# Minibinder against the cyclase/dehydrase from Thioalkalivibrio

Target, cyclase/dehydrase (possibly one domain of the full protein): MALTLCASAIAAATPAATGQPVQVRFDGARMDIHLDVLLAAPESGVIAAIHDYERLGLIFPLVIDSGIEQDFGDGVQRVRAHMEGCVLFFCRRLEHVLDVRRAPGRGAWSSAQSVPAQSDVRAGHFSWRTEAVSQRQTRLVFSGWVEPDVWIPPLIGPPMVRRSVERQFRESMPRLERVAWAHRGR

Starting binder, 67 residues, the first reference: NVSPEEIFRMYLQLKQKADALMRLSDLVHEAQKAGDEEKAREYIAAFERLLMEFFEDYEEYLEALNQ

The two are predicted to dock like this:
Amino acid sequence: MALTLCASAIAAATPAATGQPVQVRFDGARMDIHLDVLLAAPESGVIAAIHDYERLGLIFPLVIDSGIEQDFGDGVQRVRAHMEGCVLFFCRRLEHVLDVRRAPGRGAWSSAQSVPAQSDVRAGHFSWRTEAVSQRQTRLVFSGWVEPDVWIPPLIGPPMVRRSVERQFRESMPRLERVAWAHRGR
Amino acid sequence: NVSPEEIFRMYLQLKQKADALMRLSDLVHEAQKAGDEEKAREYIAAFERLLMEFFEDYEEYLEALNQ
Repeated sequence: MALTLCASAIAAATPAATGQPVQVRFDGARMDIHLDVLLAAPESGVIAAIHDYERLGLIFPLVIDSGIEQDFGDGVQRVRAHMEGCVLFFCRRLEHVLDVRRAPGRGAWSSAQSVPAQSDVRAGHFSWRTEAVSQRQTRLVFSGWVEPDVWIPPLIGPPMVRRSVERQFRESMPRLERVAWAHRGR
Repeated sequence: NVSPEEIFRMYLQLKQKADALMRLSDLVHEAQKAGDEEKAREYIAAFERLLMEFFEDYEEYLEALNQ
């Protein structure tokens, strides 16, 4: 996507910003995403916040609405995210529907598989887990890949898409911390 | 030398061209999915031409902002 041309002023942000270990790389048509961050929030709140699928827009700046489309039982839910991202003058709306499975019990592990027929992606798989570092700090590891189902102009498109995705994750971390505190003990 | 009203008009025209570029990118994608390589090449060429016009207009816009 020519989510093109807007250099983020956030790229000059302080090293204290939680997005520093966000890695996004194109490998052909596949975009790989990995982050490993320390969140200043309790684990119970982080788990509740990242699984509150009806309110993902509170965490992810590009999500304009989201929700559960279907609950299959056994810890599997179909989640829809309607996103809009603008870089400078270039805007695009995208749908991403995923079947999300939560591991039973106390393990804070989840995985998601994209549903291509209902999405602007050809395929995608993500997983995330949390680890309490203390009662007020949580390590979040998130990784996966996606193959966008849009034309990305070869020379300028990939770096701009990469920067947009990195920015979203970087901006989402302080938001997740705030939402997690609102969810704590849940 | 360039009025605020003209600068805003330049901004709006850039936005219109950007929207057109996004529509062309969709047309490229649709043609590729249909296997229509000739049409995909035509849309890519149109995209590249309009992108050049956009950057030329963007340079003028930046100059107006920095007057």

All structures and effects described here were computed from models of the interface; none was measured in an experiment.

## L14->V/K33->D

The L14->V/K33->D variant was predicted to bind far less strongly. Both positions are on the binder's helix 1. L14 packed against the target's F89, and the shorter V14 still did. K33 had formed a salt bridge with the target's D149. D33 instead sat near D149 with the same negative charge, while pairing with R122 on the target. New contacts from S25 to the backbone of W151 and from Y61 to F89 did not make up for this. The charge reversal beside D149 is a likely contributor, but the two changes were not separated. The reference stayed as it was.

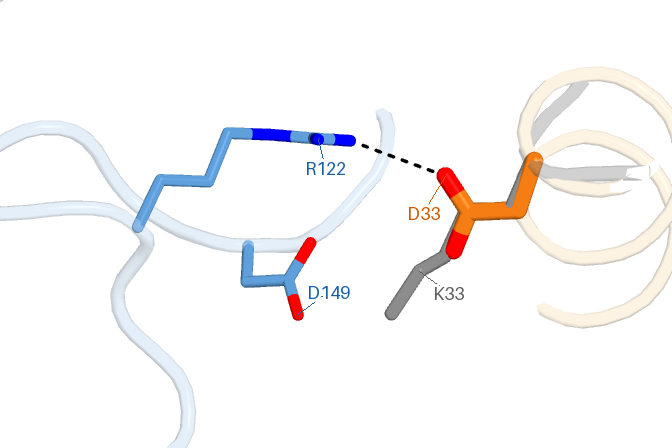
Close-up of K33->D near the target's R122 and D149, with the old side chain in gray, the new one in orange and the target in blue. In every panel, a dashed line is a polar contact in that particular model; the text counts only contacts that most of the models share.

## H29->R/Q32->R

Mutant H29->R/Q32->R; target binding was, by prediction, greatly diminished. On helix 1, H29 hydrogen-bonded to D149, including its backbone, and packed against D149 and V150. Q32 made only slight contact with W151. With two arginines in place, the model no longer settled on a reliable placement, so no new contacts can be read. An arginine might be expected to like D149, but it is longer than histidine and may not fit the same space. The reference was kept.

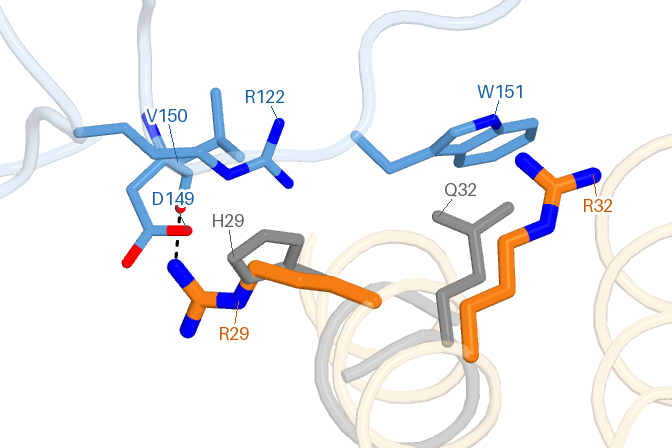
Close-up of H29->R and Q32->R near the target's R122, D149, V150 and W151.

## A18->S/V28->P

The A18->S/V28->P variant was predicted to bind the target much worse. A18 lay against F89 and F90 of the target, and V28 against W151, both from helix 1. Neither new residue had a dependable position in the model. Proline generally disrupts the middle of a helix, which probably hurt here, though the serine's share is unknown. The reference was unchanged.

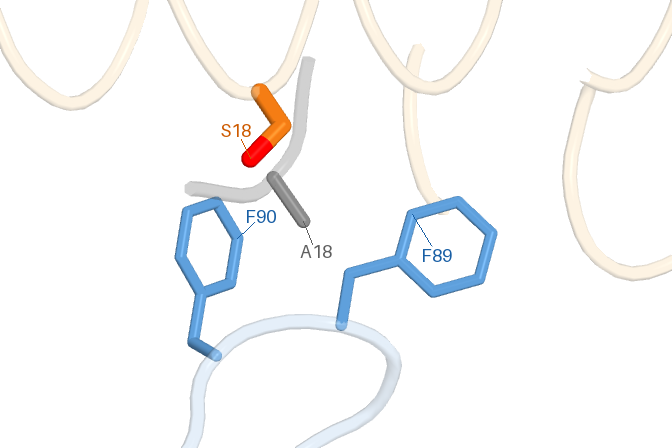
Close-up of A18->S near the target's F89 and F90.

## Y11->K/F54->A

The model said that Y11->K/F54->A weakened the interface with the target. Y11 on helix 1 packed against F89, while F54 on helix 2 covered both F89 and F90. K11 kept no lasting contact with the target, and the small A54 reached only F89. F55 picked up a contact with F89. The pair replaced two aromatic side chains with a charged one and a tiny one, which probably left the target's phenylalanines less well covered. The reference did not change.

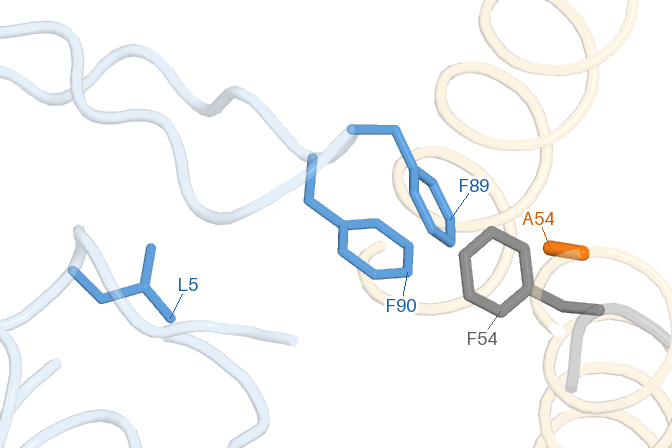
Close-up of F54->A near the target's L5, F89 and F90.

## Y11->H/F54->W

The Y11->H/F54->W variant was predicted to bind more strongly, and it became the new reference. The same two positions were changed, but both stayed aromatic. H11 still packed against F89, and W54 still packed against F89 and F90. The contact pattern was therefore the same as before. Tryptophan's larger aromatic surface may suit this greasy patch, but the contacts do not show how much each change contributed.

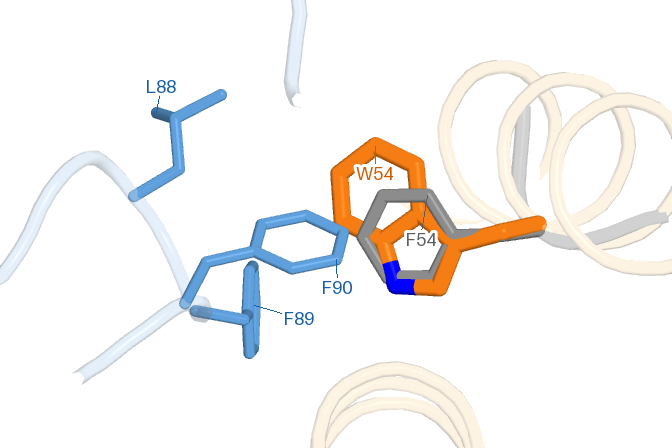
Close-up of F54->W near the target's L88, F89 and F90, with the old binder laid onto the new pose.

## Q32->V/Y61->F

Mutant Q32->V/Y61->F; target binding was expected to be diminished. Both residues sat at the edge of the interface. Q32 on helix 1 had brushed W151, and V32 lost even that. On helix 2, Y61 and its replacement F61 both made only slight contact with F89. These small differences do not really explain the predicted loss. The reference, with H11 and W54, was retained.

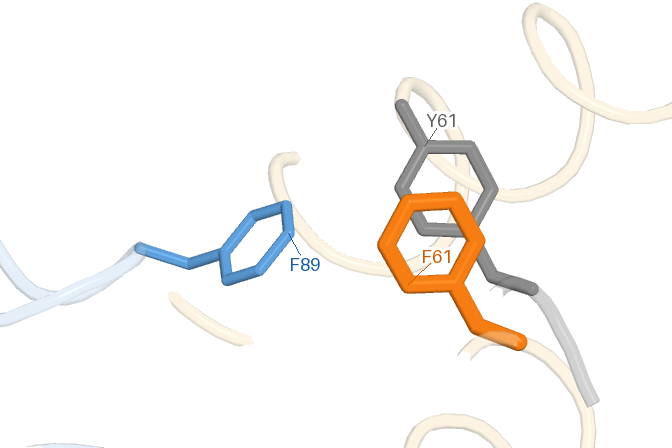
Close-up of Y61->F near the target's F89.

## M22->D/I44->T

The M22->D/I44->T variant was predicted to bind the target far worse. M22 on helix 1 packed against F90 and R92, and I44 on helix 2 against W151. The model gave no trustworthy placement once both were replaced. Each change put a polar side chain where an oily one had met the target, and losing that hydrophobic cover is a plausible cause. The reference stood.

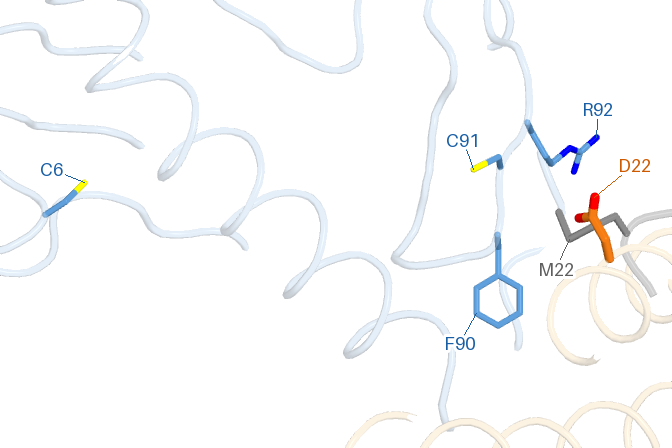
Close-up of M22->D near the target's C6, F90, C91 and R92.

## S25->G/L51->V

The model said that S25->G/L51->V left the interface with the target about as strong as before. On helix 1, S25 had hydrogen-bonded to R92 and packed against W151; G25 only grazed W151. On helix 2, L51 and V51 alike made slight contact with I156. W54 gained a contact with L88, and Y61 one with F89, which may have offset what was lost at position 25. With no predicted gain, the variant was not carried forward.

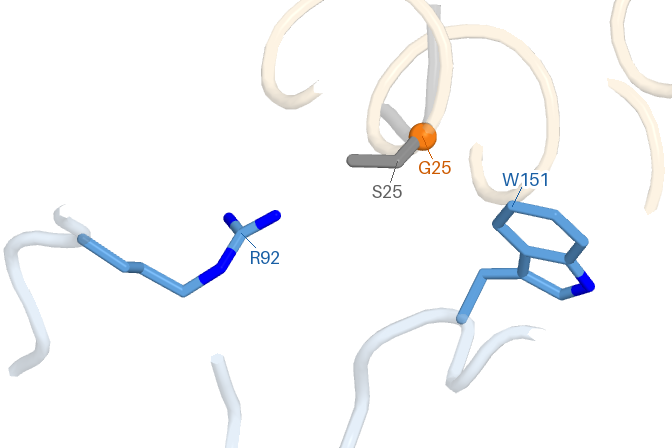
Close-up of S25->G near the target's R92 and W151.

## S25->D/H29->R

The S25->D/H29->R variant was predicted to bind far less strongly, and the binder sat differently on the target. S25 gave up its contacts with R92 and W151; D25 instead packed against M160 and formed a salt bridge with R163. H29 lost its hydrogen bonds to D149, and R29 ended up close to R167, another positive charge. That repulsion probably did not help, but the changed pose prevents a residue-by-residue account. The reference was kept.

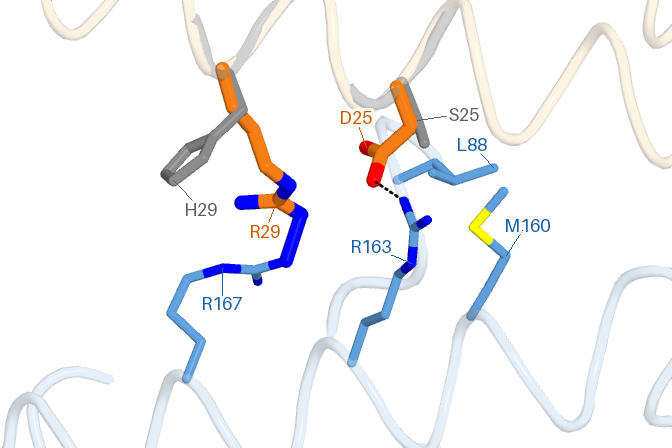
Close-up of S25->D and H29->R near the target's L88, M160, R163 and R167, with the old binder laid onto the new pose.

## H29->M/K33->L

Mutant H29->M/K33->L; target binding was, by prediction, greatly diminished. In the reference, both residues served D149: H29 through hydrogen bonds and packing, K33 through a salt bridge. The replacements are both hydrophobic and can offer neither a charge nor a comparable hydrogen bond. The model found no reliable pose, probably because D149 lost its polar partners. The reference remained in place.

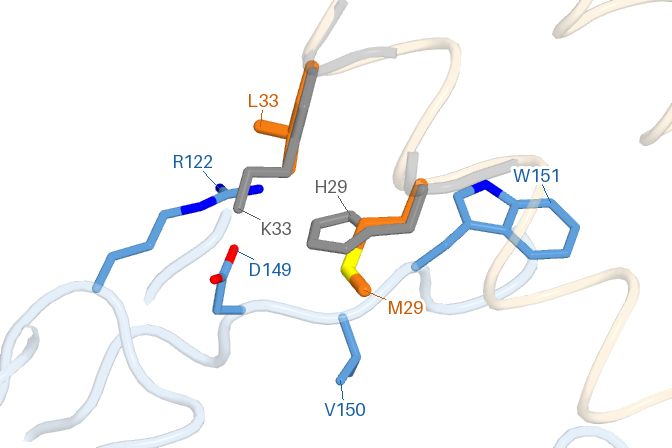
Close-up of H29->M and K33->L near the target's R122, D149, V150 and W151, with the variant laid onto the earlier design's pose.

## L21->D/S25->A

The L21->D/S25->A variant was predicted to bind the target better, and it became the reference. On helix 1, L21 had packed against F90, and D21 still did. A25 kept the packing against W151 but lost the serine's hydrogen bond to R92. That arginine still had its salt bridge with the binder's D26. On helix 2, L51 now packed against F90, and W54 reached L88. These extra contacts may account for the predicted gain, but the two changes cannot be credited separately.

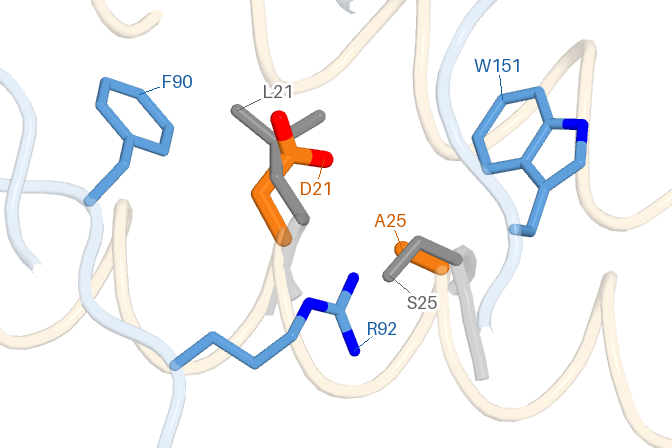
Close-up of L21->D and S25->A near the target's F90, R92 and W151.

## A25->F/V28->Y

The model said that A25->F/V28->Y greatly weakened the interface with the target. A25 and V28 both packed against W151 from helix 1. The two replacements are large aromatics, and the model could not place them with any confidence. Crowding against W151 is the likely reason, since both side chains grew considerably at once. The reference was unchanged.

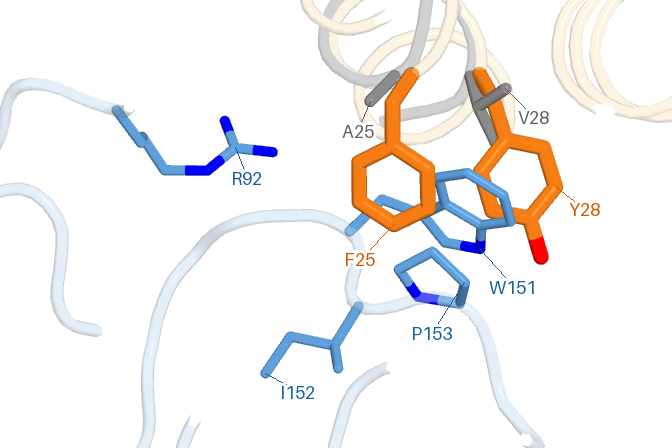
Close-up of A25->F and V28->Y near the target's R92, W151, I152 and P153, with the variant laid onto the earlier design's pose.

## V28->A/H29->V

The V28->A/H29->V variant was predicted to bind far less strongly. V28 packed against W151; H29 hydrogen-bonded to D149 and also touched V150 and W151. Alanine offers less surface than valine, and valine cannot form the histidine's side-chain hydrogen bonds. Either loss could matter, and the model gave no dependable pose from which to tell. The reference stayed.

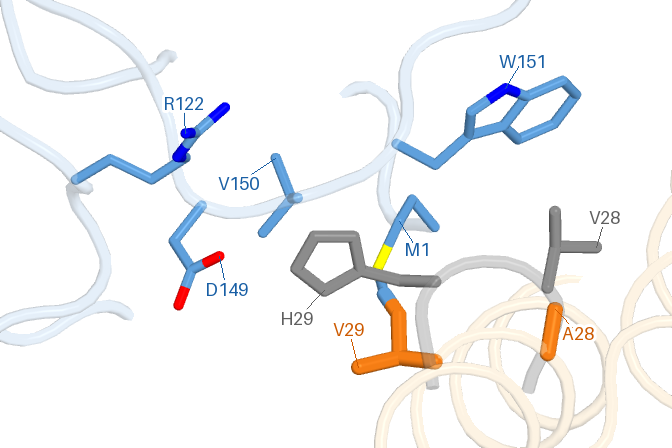
Close-up of V28->A and H29->V near the target's M1, R122, D149, V150 and W151.

## D26->Q/W54->M

Mutant D26->Q/W54->M; target binding was expected to be greatly diminished. D26 on helix 1 had held R92 in a salt bridge, whereas the uncharged Q26 made only slight contact with it. On helix 2, W54 had covered L88, F89 and F90, and M54 kept only F90. H29 also lost its packing against W151. The loss of a charge pair and of aromatic surface together probably explains the result. The reference was retained.

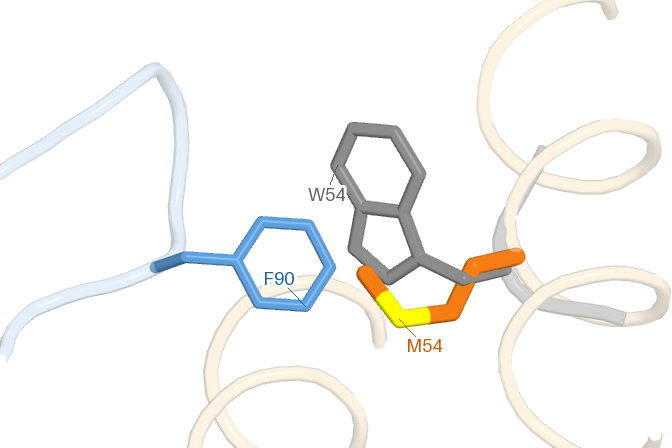
Close-up of W54->M near the target's F90, with the old binder laid onto the new pose.

## H11->E/I44->Y

The H11->E/I44->Y variant was predicted to bind the target worse. E11 still packed against F89, as H11 had. Y44 kept the contact with W151 and added one with P154. Elsewhere, Y58 moved its packing from F89 to L88. A full negative charge may suit the aromatic F89 poorly, but the contacts alone do not settle which change did the harm. The reference held.

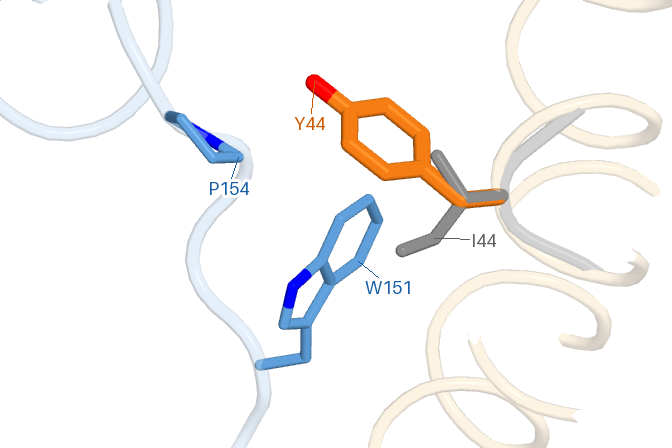
Close-up of I44->Y near the target's W151 and P154.

## M22->Q/A25->D

The model said that M22->Q/A25->D greatly weakened the interface with the target. M22 packed against F90, C91 and R92, and A25 against W151. Both replacements are more polar, and neither could be placed reliably. Burying polar groups against these largely hydrophobic surfaces is a probable cost. The reference was not replaced.

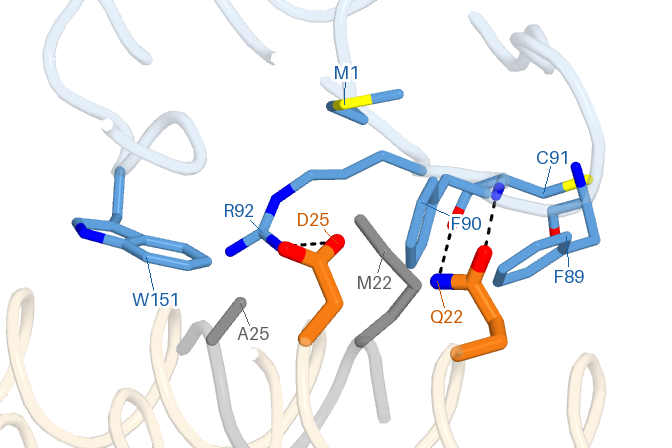
Close-up of M22->Q and A25->D near the target's M1, F89, F90, C91, R92 and W151.

## A18->M/F47->L

The A18->M/F47->L variant was predicted to bind far less strongly. A18 on helix 1 lay against F89 and F90, and F47 on helix 2 against W151 and P153. Methionine is much bulkier than alanine, and leucine lacks phenylalanine's aromatic ring, so crowding at one site and lost ring contact at the other are both possible causes. The model offered no firm pose to decide between them. The reference stayed.

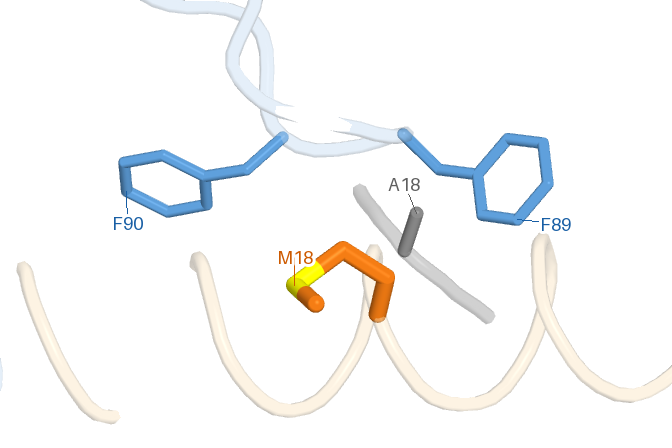
Close-up of A18->M near the target's F89 and F90.

## The best design

The best design was the reference set by L21->D/S25->A, which also carried Y11->H/F54->W. It was predicted to bind far better than the starting binder, with a confidently modelled interface.

Final binder: NVSPEEIFRMHLQLKQKADADMRLADLVHEAQKAGDEEKAREYIAAFERLLMEWFEDYEEYLEALNQ

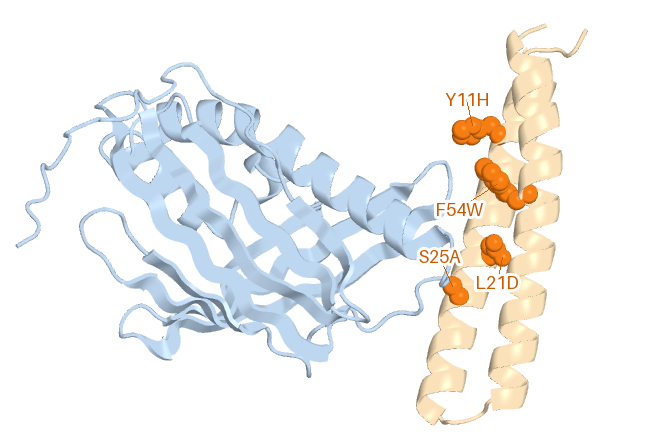
The whole final complex, with the target in pale blue, the binder in pale orange and the side chains that differ from the start as orange spheres.

## What this target wants from a binder

The predictions favor a binder that covers two hydrophobic patches and satisfies the charges beside them. Every change was tested in a pair, so these lessons are tentative.

At the L88, F89 and F90 patch, position 54 favored a large aromatic: tryptophan did well, while alanine and methionine appeared in weaker variants. Position 11 favored histidine over lysine or glutamate, which suggests avoiding a full charge there. A18 is best left as alanine, as both serine and methionine came with large predicted losses. M22 is best left hydrophobic. Position 21 accepted aspartate in the best design.

Around W151, position 25 favored a small, uncharged side chain. Alanine was in the best design and glycine roughly held even, while aspartate and phenylalanine came with heavy predicted losses. V28 did not tolerate proline, tyrosine or alanine in the pairs tried. I44 and F47 are also safer kept.

For the charges, the predictions favor K33 and H29 facing D149, and D26 facing R92. No replacement at these three positions held up, though each was tested alongside another change. Avoid placing a negative charge next to D149, and do not assume that arginine can stand in for H29.